# Fitting a minibinder to a Caballeronia hydroxylase-domain protein

A helical surface that mixes nonpolar side chains with arginines poses an awkward chemical problem: a binder must cover the greasy parts without stranding charged groups away from water. Such a surface was at issue here, on an aspartyl/asparaginyl beta-hydroxylase domain-containing protein from Caballeronia. All structures and outcomes below were predicted by computer, and none was measured in an experiment.

The target sequence, possibly a single domain, was: MFMDPSVFTFTHALERNWRMVRDEFLGVAHYARAWHETSIYSGTWRVCGLFDVHEGARIEPAATLCARTVALLESCVPTRLGAGFSALGPHSHIAAHSGYEGLMLRCHLGLSIPVGNCRLRVGDQEQGWEEGRCLVFDDHCVHEAWNETDEVRVVLIVDFARDSHDRAAR

The starting 75-residue minibinder was: MTMKVLNIVKVGGILAFFLEDGDDYYFLVSDEDVDPTESPFSITLYDNDDDLKSKATFDPETKTLTFDNLEELLR

In silico complex, binder last:
């Protein structure tokens, strides 16, 4: 399900700094690689990682080239797991899927959002991305994404742990 | 103006501060690799429409930053 981003302090910091994050992405866009699970999407889907989801370690050279974005994430997302940039190409579709069950939530910060039909479905609900705005959702819930425009949609993805406080806030 | 320092992070030759002021949070970076114990130093706020610069003094006893013109930087 989608969650109210404002209950997570770090989303305010990401939103205040979204232009800085976007500008650093532009410097590493050529390091983005096709997502390896080609069976779950059509069109083009490329990703450039900053932090490894399993150990939370910086991924080089992108982390050094995006030093301000990395510093932002390390300073304000204390439960951070993985993070990276996600570029969904024109006329592309990520089929319905779910991540692993756990205490992980996913944040998307809009960096380049085409005008037109770009949307994310989580369970029964759909939302569009907005440049400089965060969406937060439970990655374990079934989710699906579309970019039906002629342009590339780019977001920053931040995975972070759900804690006992977050569970009570449901 | 004075803010509480929640975190200090060093990455790629920059020094960054995550700050708290009441219900608000701010992210600021130094222009150069600086030693925060050698105040004052230059720092840049990255905010929506503006990249604004200030001089800052770090107090290690209180873990606070003090700025000359921070109110003009914030909206």

A script chose the swaps. Each variant was made from, and compared with, the best design so far, called the working design. The starting design could not be placed reliably on the target, so its residues had no contacts that could be assigned.

## The binder's strands and the loop at position 48

The first variant put asparagine in place of Val11, on the binder's first strand, and methionine in place of Phe27, on its third. It was a poorer predicted binder, and its placement remained uncertain. Asparagine suits strands less well than valine does, but the two effects could not be separated.

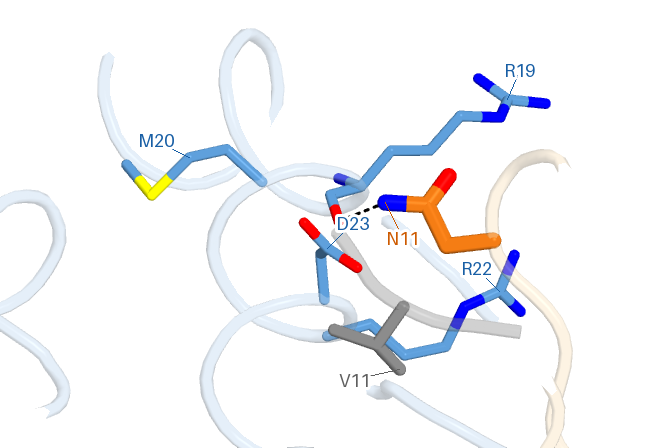
Asparagine in place of Val11, with the old binder overlaid on the new pose near target Arg19, Met20, Arg22 and Asp23; old side chains are gray, new ones orange and target residues blue. Each close-up shows one of several predicted models, with close polar atoms joined by dashes; only those that persist from model to model count as bonds in the text.

Glutamine in place of Asn48 lengthened a loop side chain while keeping its amide. The modelled interaction was essentially unchanged, and the swap was not kept. Gln48 only grazed target Glu15, Arg16, Trp18 and Arg19, probably too lightly to matter.

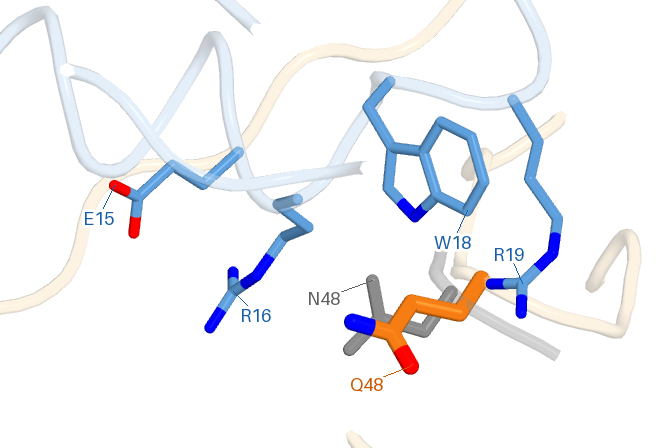
Glutamine in place of Asn48, with target Glu15, Arg16, Trp18 and Arg19.

Phenylalanine in place of Tyr26 removed a hydroxyl from the third strand. The modelled interaction got weaker. With no dependable placement before or after, contacts could not explain why.

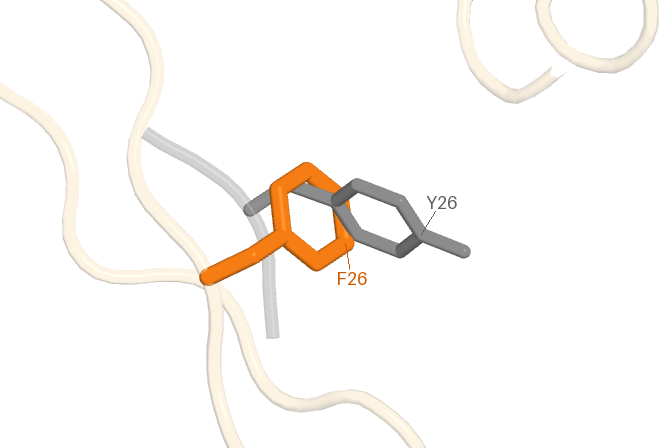
Phenylalanine in place of Tyr26, with the old binder overlaid on the new pose and no target residue near enough to draw.

Next door, tyrosine in place of Phe27 added a hydroxyl. This gave a poorer predicted binder, still without a defined position. The site may prefer a wholly nonpolar ring, though that was only a guess.

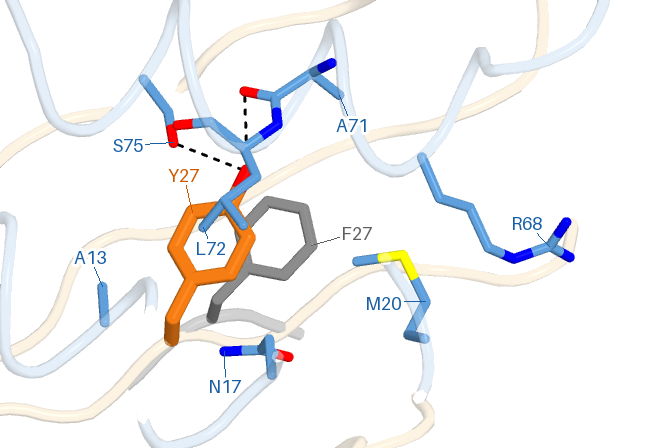
Tyrosine in place of Phe27, with target residues including Asn17, Met20, Ala71 and Leu72.

On the second strand, leucine in place of Phe18 exchanged a ring for a branched hydrocarbon. Predicted binding stayed about level, and Phe18 was retained. Since neither design settled on the target, the tie said little about which shape fitted.

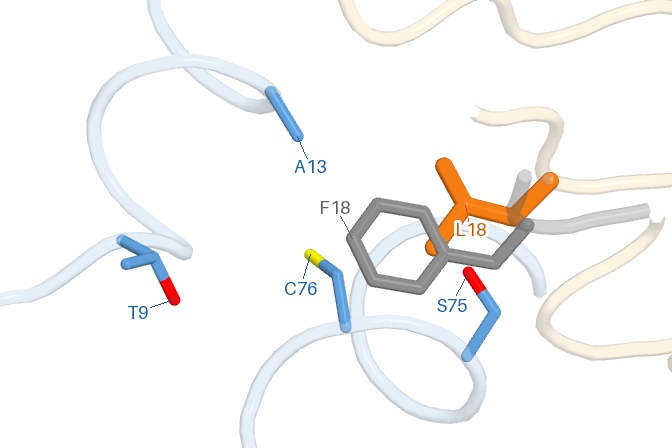
Leucine in place of Phe18, with target Thr9, Ala13, Ser75 and Cys76.

Serine in place of Ala16 made the same binder strand slightly more polar. The modelled interaction weakened, and no trustworthy contacts emerged to suggest a cause.

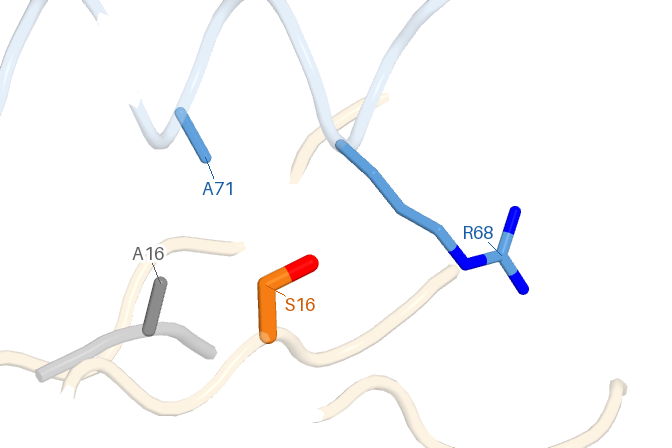
Serine in place of Ala16, with target Arg68 and Ala71.

Another variant combined leucine in place of Asn7, on the first strand, with glycine in place of Ala16. It was a poorer predicted binder and remained unplaced. Glycine can loosen a strand, but either swap could have been responsible.

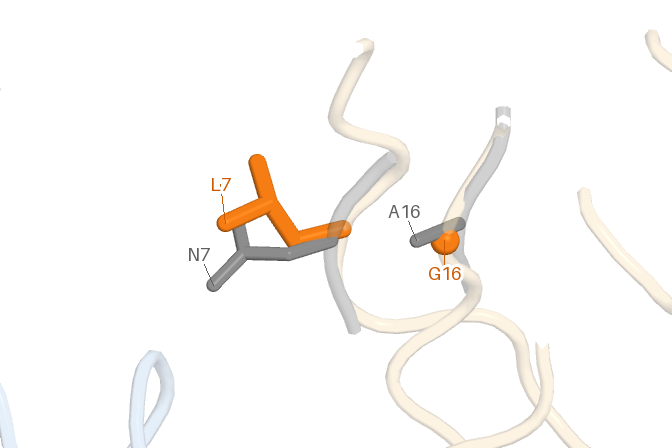
Leucine in place of Asn7 and glycine in place of Ala16, with the old binder overlaid on the new pose and no target residue in range.

Glutamate in place of Lys10 reversed a charge on the first strand, while leucine in place of Phe27 removed a ring. Together they weakened the modelled interaction. The binder's position was again unresolved, and neither swap could be singled out.

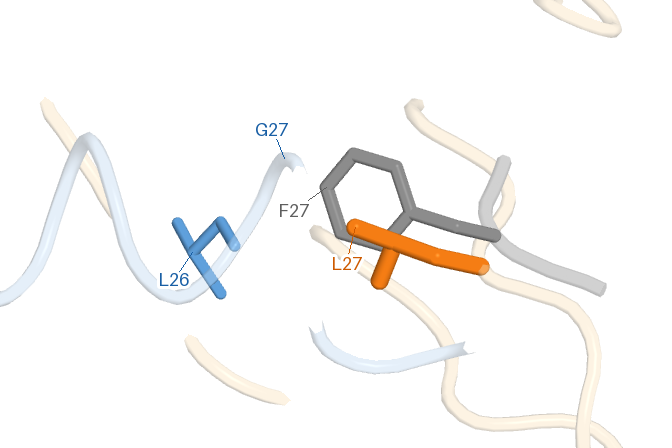
Leucine in place of Phe27, with the old binder overlaid on the new pose near target Leu26 and Gly27.

Isoleucine in place of Val29 added one carbon to the third strand. The modelled interaction got stronger, and this variant became the working design. The binder now had a defined position, with Ile29 resting against target Arg68. Arginine has a hydrocarbon stem beneath its charged tip, and the longer isoleucine may have reached it more easily.

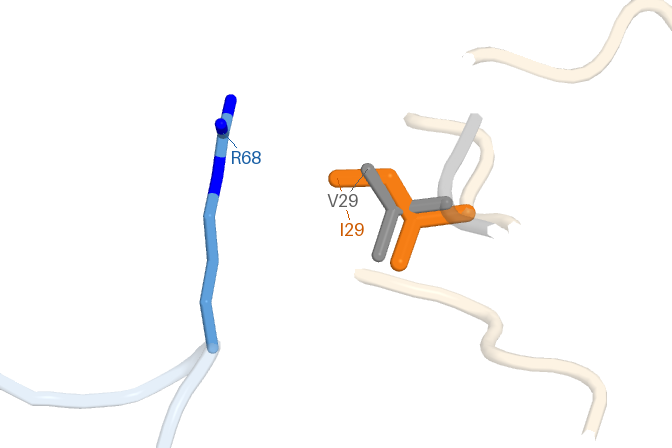
Isoleucine in place of Val29, with target Arg68.

## Around the target helix bearing Arg68 and Ala71

In the working design, binder Val11 lay against target Ala67, Val70 and Ala71, while the loop residue Asp50 made no consistent contact. Serine in place of Val11, with valine in place of Asp50, produced a far poorer predicted binder. It no longer docked reliably. Lost nonpolar contact at position 11 was a plausible cause, although this pair could not establish it.

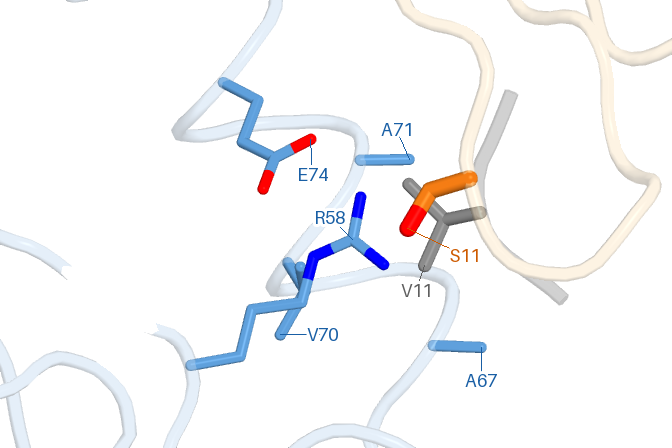
Serine in place of Val11, overlaid on the earlier pose with target residues including Ala67, Val70 and Ala71.

Serine in place of Val11 was also paired with aspartate in place of Glu38, a loop residue without a lasting target partner. The modelled interaction became much weaker, and the placement was again lost. Suspicion fell on the shared swap.

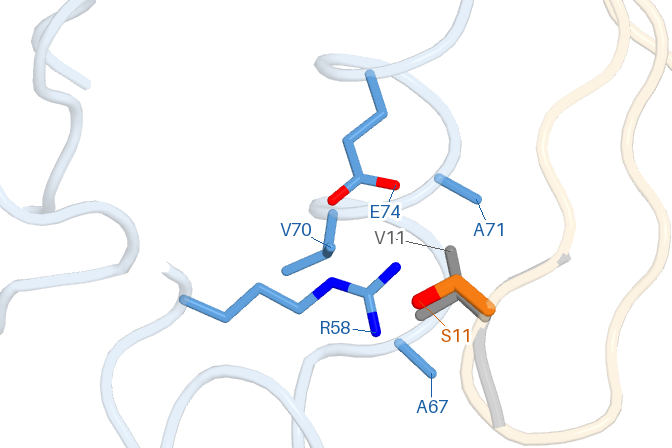
Serine in place of Val11 in the Asp38 variant, overlaid on the earlier pose with target residues including Ala67, Val70 and Ala71.

Serine in place of Val11 was then tried alone, at the same alanine and valine patch. It too was a far poorer predicted binder with no settled position, so this swap sufficed for a large loss. A small hydroxyl side chain probably could not cover a surface that offered mostly methyl groups.

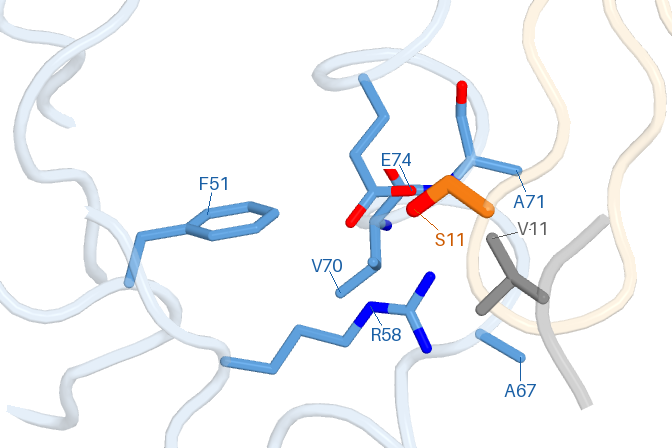
Serine in place of Val11 alone, overlaid on the earlier pose with target residues including Phe51, Ala67, Val70 and Ala71.

Glutamate in place of Lys53 reversed a charge on the binder's fifth strand, where the lysine had no regular contact with the target. The modelled interaction got weaker and the docking became uncertain. The contacts did not account for this.

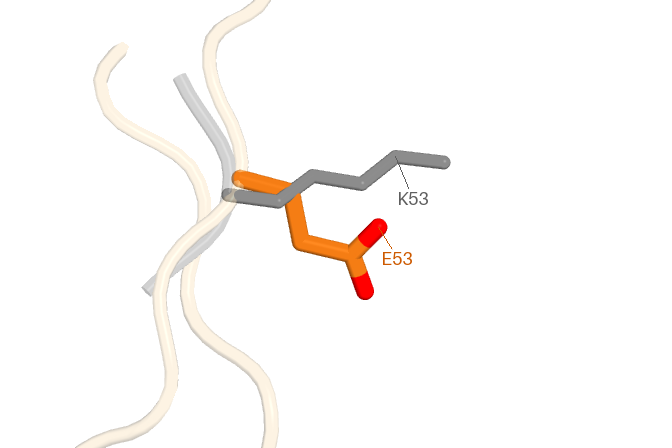
Glutamate in place of Lys53, with no target residue close enough to show.

Aspartate in place of Ile29 put a negative charge where the binder leaned on target Arg68. The result was a poorer predicted binder whose position could not be fixed. Given that isoleucine had also outdone valine, this spot seemed to reward nonpolar reach more than an opposite charge.

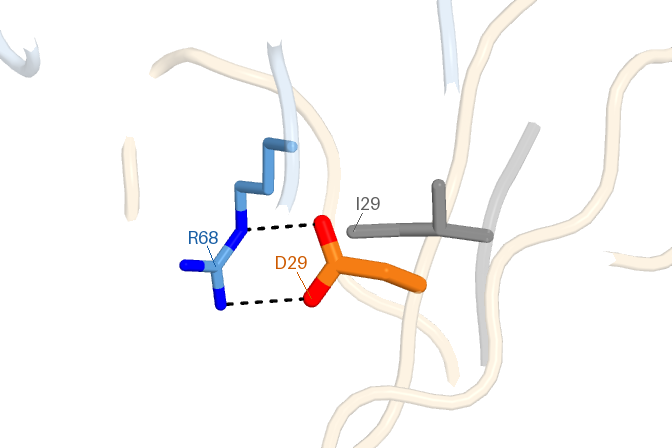
Aspartate in place of Ile29, with target Arg68.

## Around target His12, Arg16 and Asn17

Binder Phe27 spanned two target helices, touching Asn17, Ala71 and Leu72, while the loop residue Asp49 brushed Arg16 and Asn17. Glutamate in place of Phe27, with glutamate in place of Asp49, made the modelled interaction far weaker. No reliable placement survived. Burying a carboxylate beside alanine and leucine was the likelier problem, but the swaps were not separated.

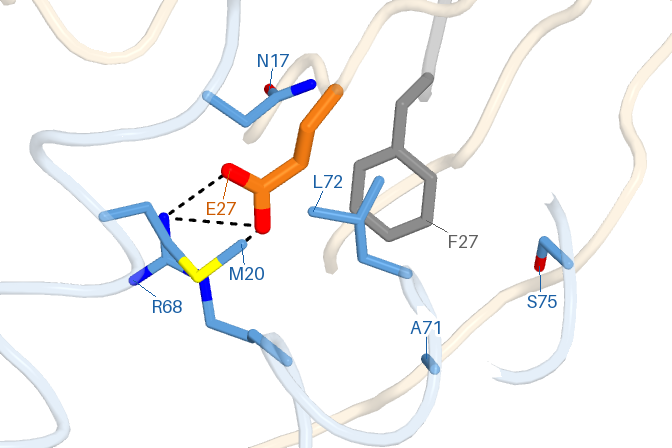
Glutamate in place of Phe27, with target residues including Asn17, Met20, Ala71 and Leu72.

The next variant carried tyrosine in place of Asp21, on the second strand, and glycine in place of Asn48. Asp21 had no persistent target contact, whereas Asn48 sat against target Met20 and hydrogen-bonded to Arg68. This was a far better predicted binder, and both swaps entered the working design.

Tyr21 likewise had no steady partner, but the Gly48 backbone hydrogen-bonded to target Asn17 and Arg68, and binder Asp24 gained a hydrogen bond to target His12. Glycine may have let the loop approach more closely, although neither swap was tested alone.

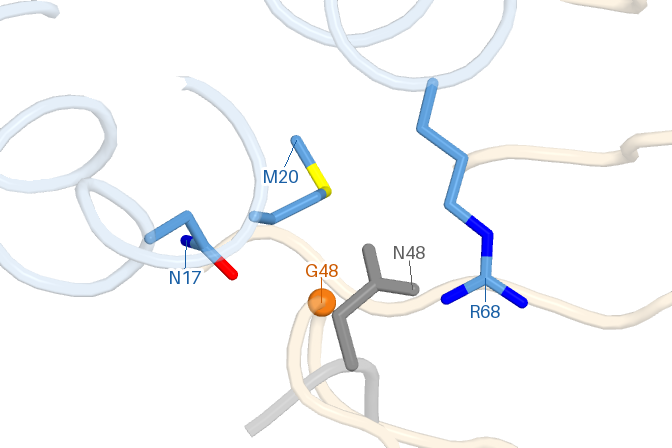
Glycine in place of Asn48, with target Asn17, Met20 and Arg68.

Asparagine in place of Asp24 neutralized a third-strand side chain that hydrogen-bonded to target His12 and formed a salt bridge with Arg16. The modelled interaction weakened sharply. Asn24 held no consistent contact. Binder Phe18 also lost touch with target Thr9, and the backbone hydrogen bonds from Tyr25 to target Arg16 and from Gly48 to target Asn17 disappeared. Since the two side chains are similar in size, the charge probably anchored this whole edge.

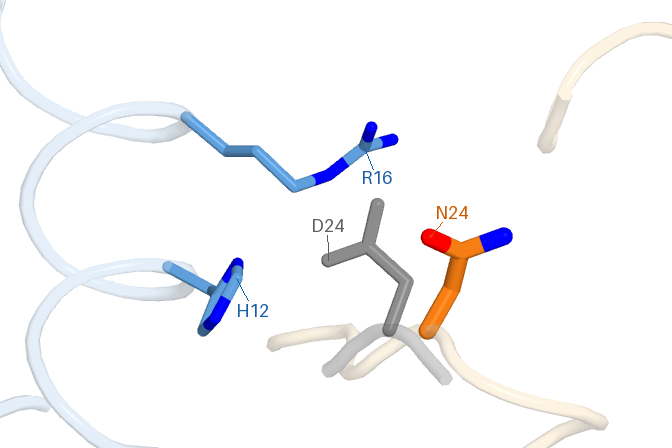
Asparagine in place of Asp24, with target His12 and Arg16.

Phenylalanine in place of Tyr25 altered a ring that lay against target Thr9 and His12, at a position whose backbone hydrogen-bonded to Arg16. It was a far poorer predicted binder and lost its defined placement. Phenylalanine retains both ring and backbone, so those contacts did not explain why the hydroxyl mattered.

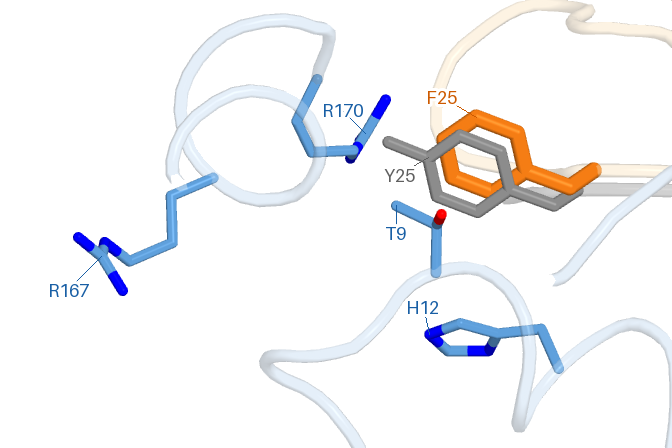
Phenylalanine in place of Tyr25, with target Thr9, His12, Arg167 and Arg170.

## The interface as a whole

The best design carried isoleucine in place of Val29, tyrosine in place of Asp21 and glycine in place of Asn48. It was a far better predicted binder than the start, with a confidently modelled interface.

Its sequence was: MTMKVLNIVKVGGILAFFLEYGDDYYFLISDEDVDPTESPFSITLYDGDDDLKSKATFDPETKTLTFDNLEELLR

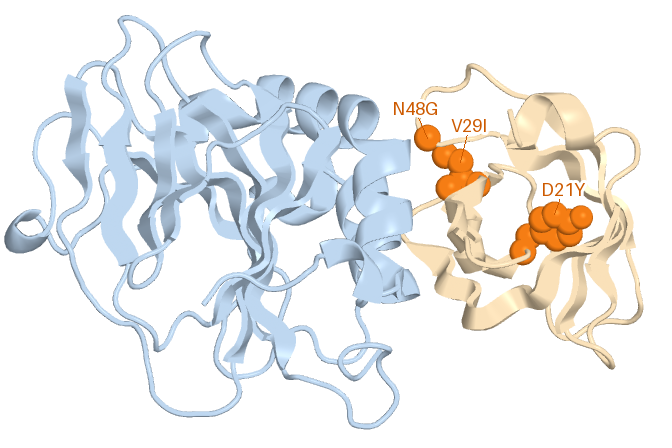
The whole complex, with the target pale blue, the binder pale orange and side chains that differ from the start as orange spheres.

The predictions favored a nonpolar strand face against the target helices: valine at binder position 11 over target Ala67, Val70 and Ala71, isoleucine at 29 against Arg68, and phenylalanine at 27 among Asn17, Met20, Ala71 and Leu72. Binder Val9, Ile14 and Phe18 extended that face, though their individual worth was not established.

Around it, the predictions favored a negative charge at binder position 24 for target His12 and Arg16, tyrosine at 25, and glycine at 48, introduced together with Tyr21. In the final model, binder Asp50 also formed a salt bridge with target Arg68, while Asn7 and Asp49 hydrogen-bonded to the target backbone at Ser75 and Met20, respectively.

The swaps to avoid, by these predictions, were polar or acidic replacements in the nonpolar face, loss of the Asp24 charge, removal of the Tyr25 hydroxyl and, for unexplained reasons, charge reversal at Lys53.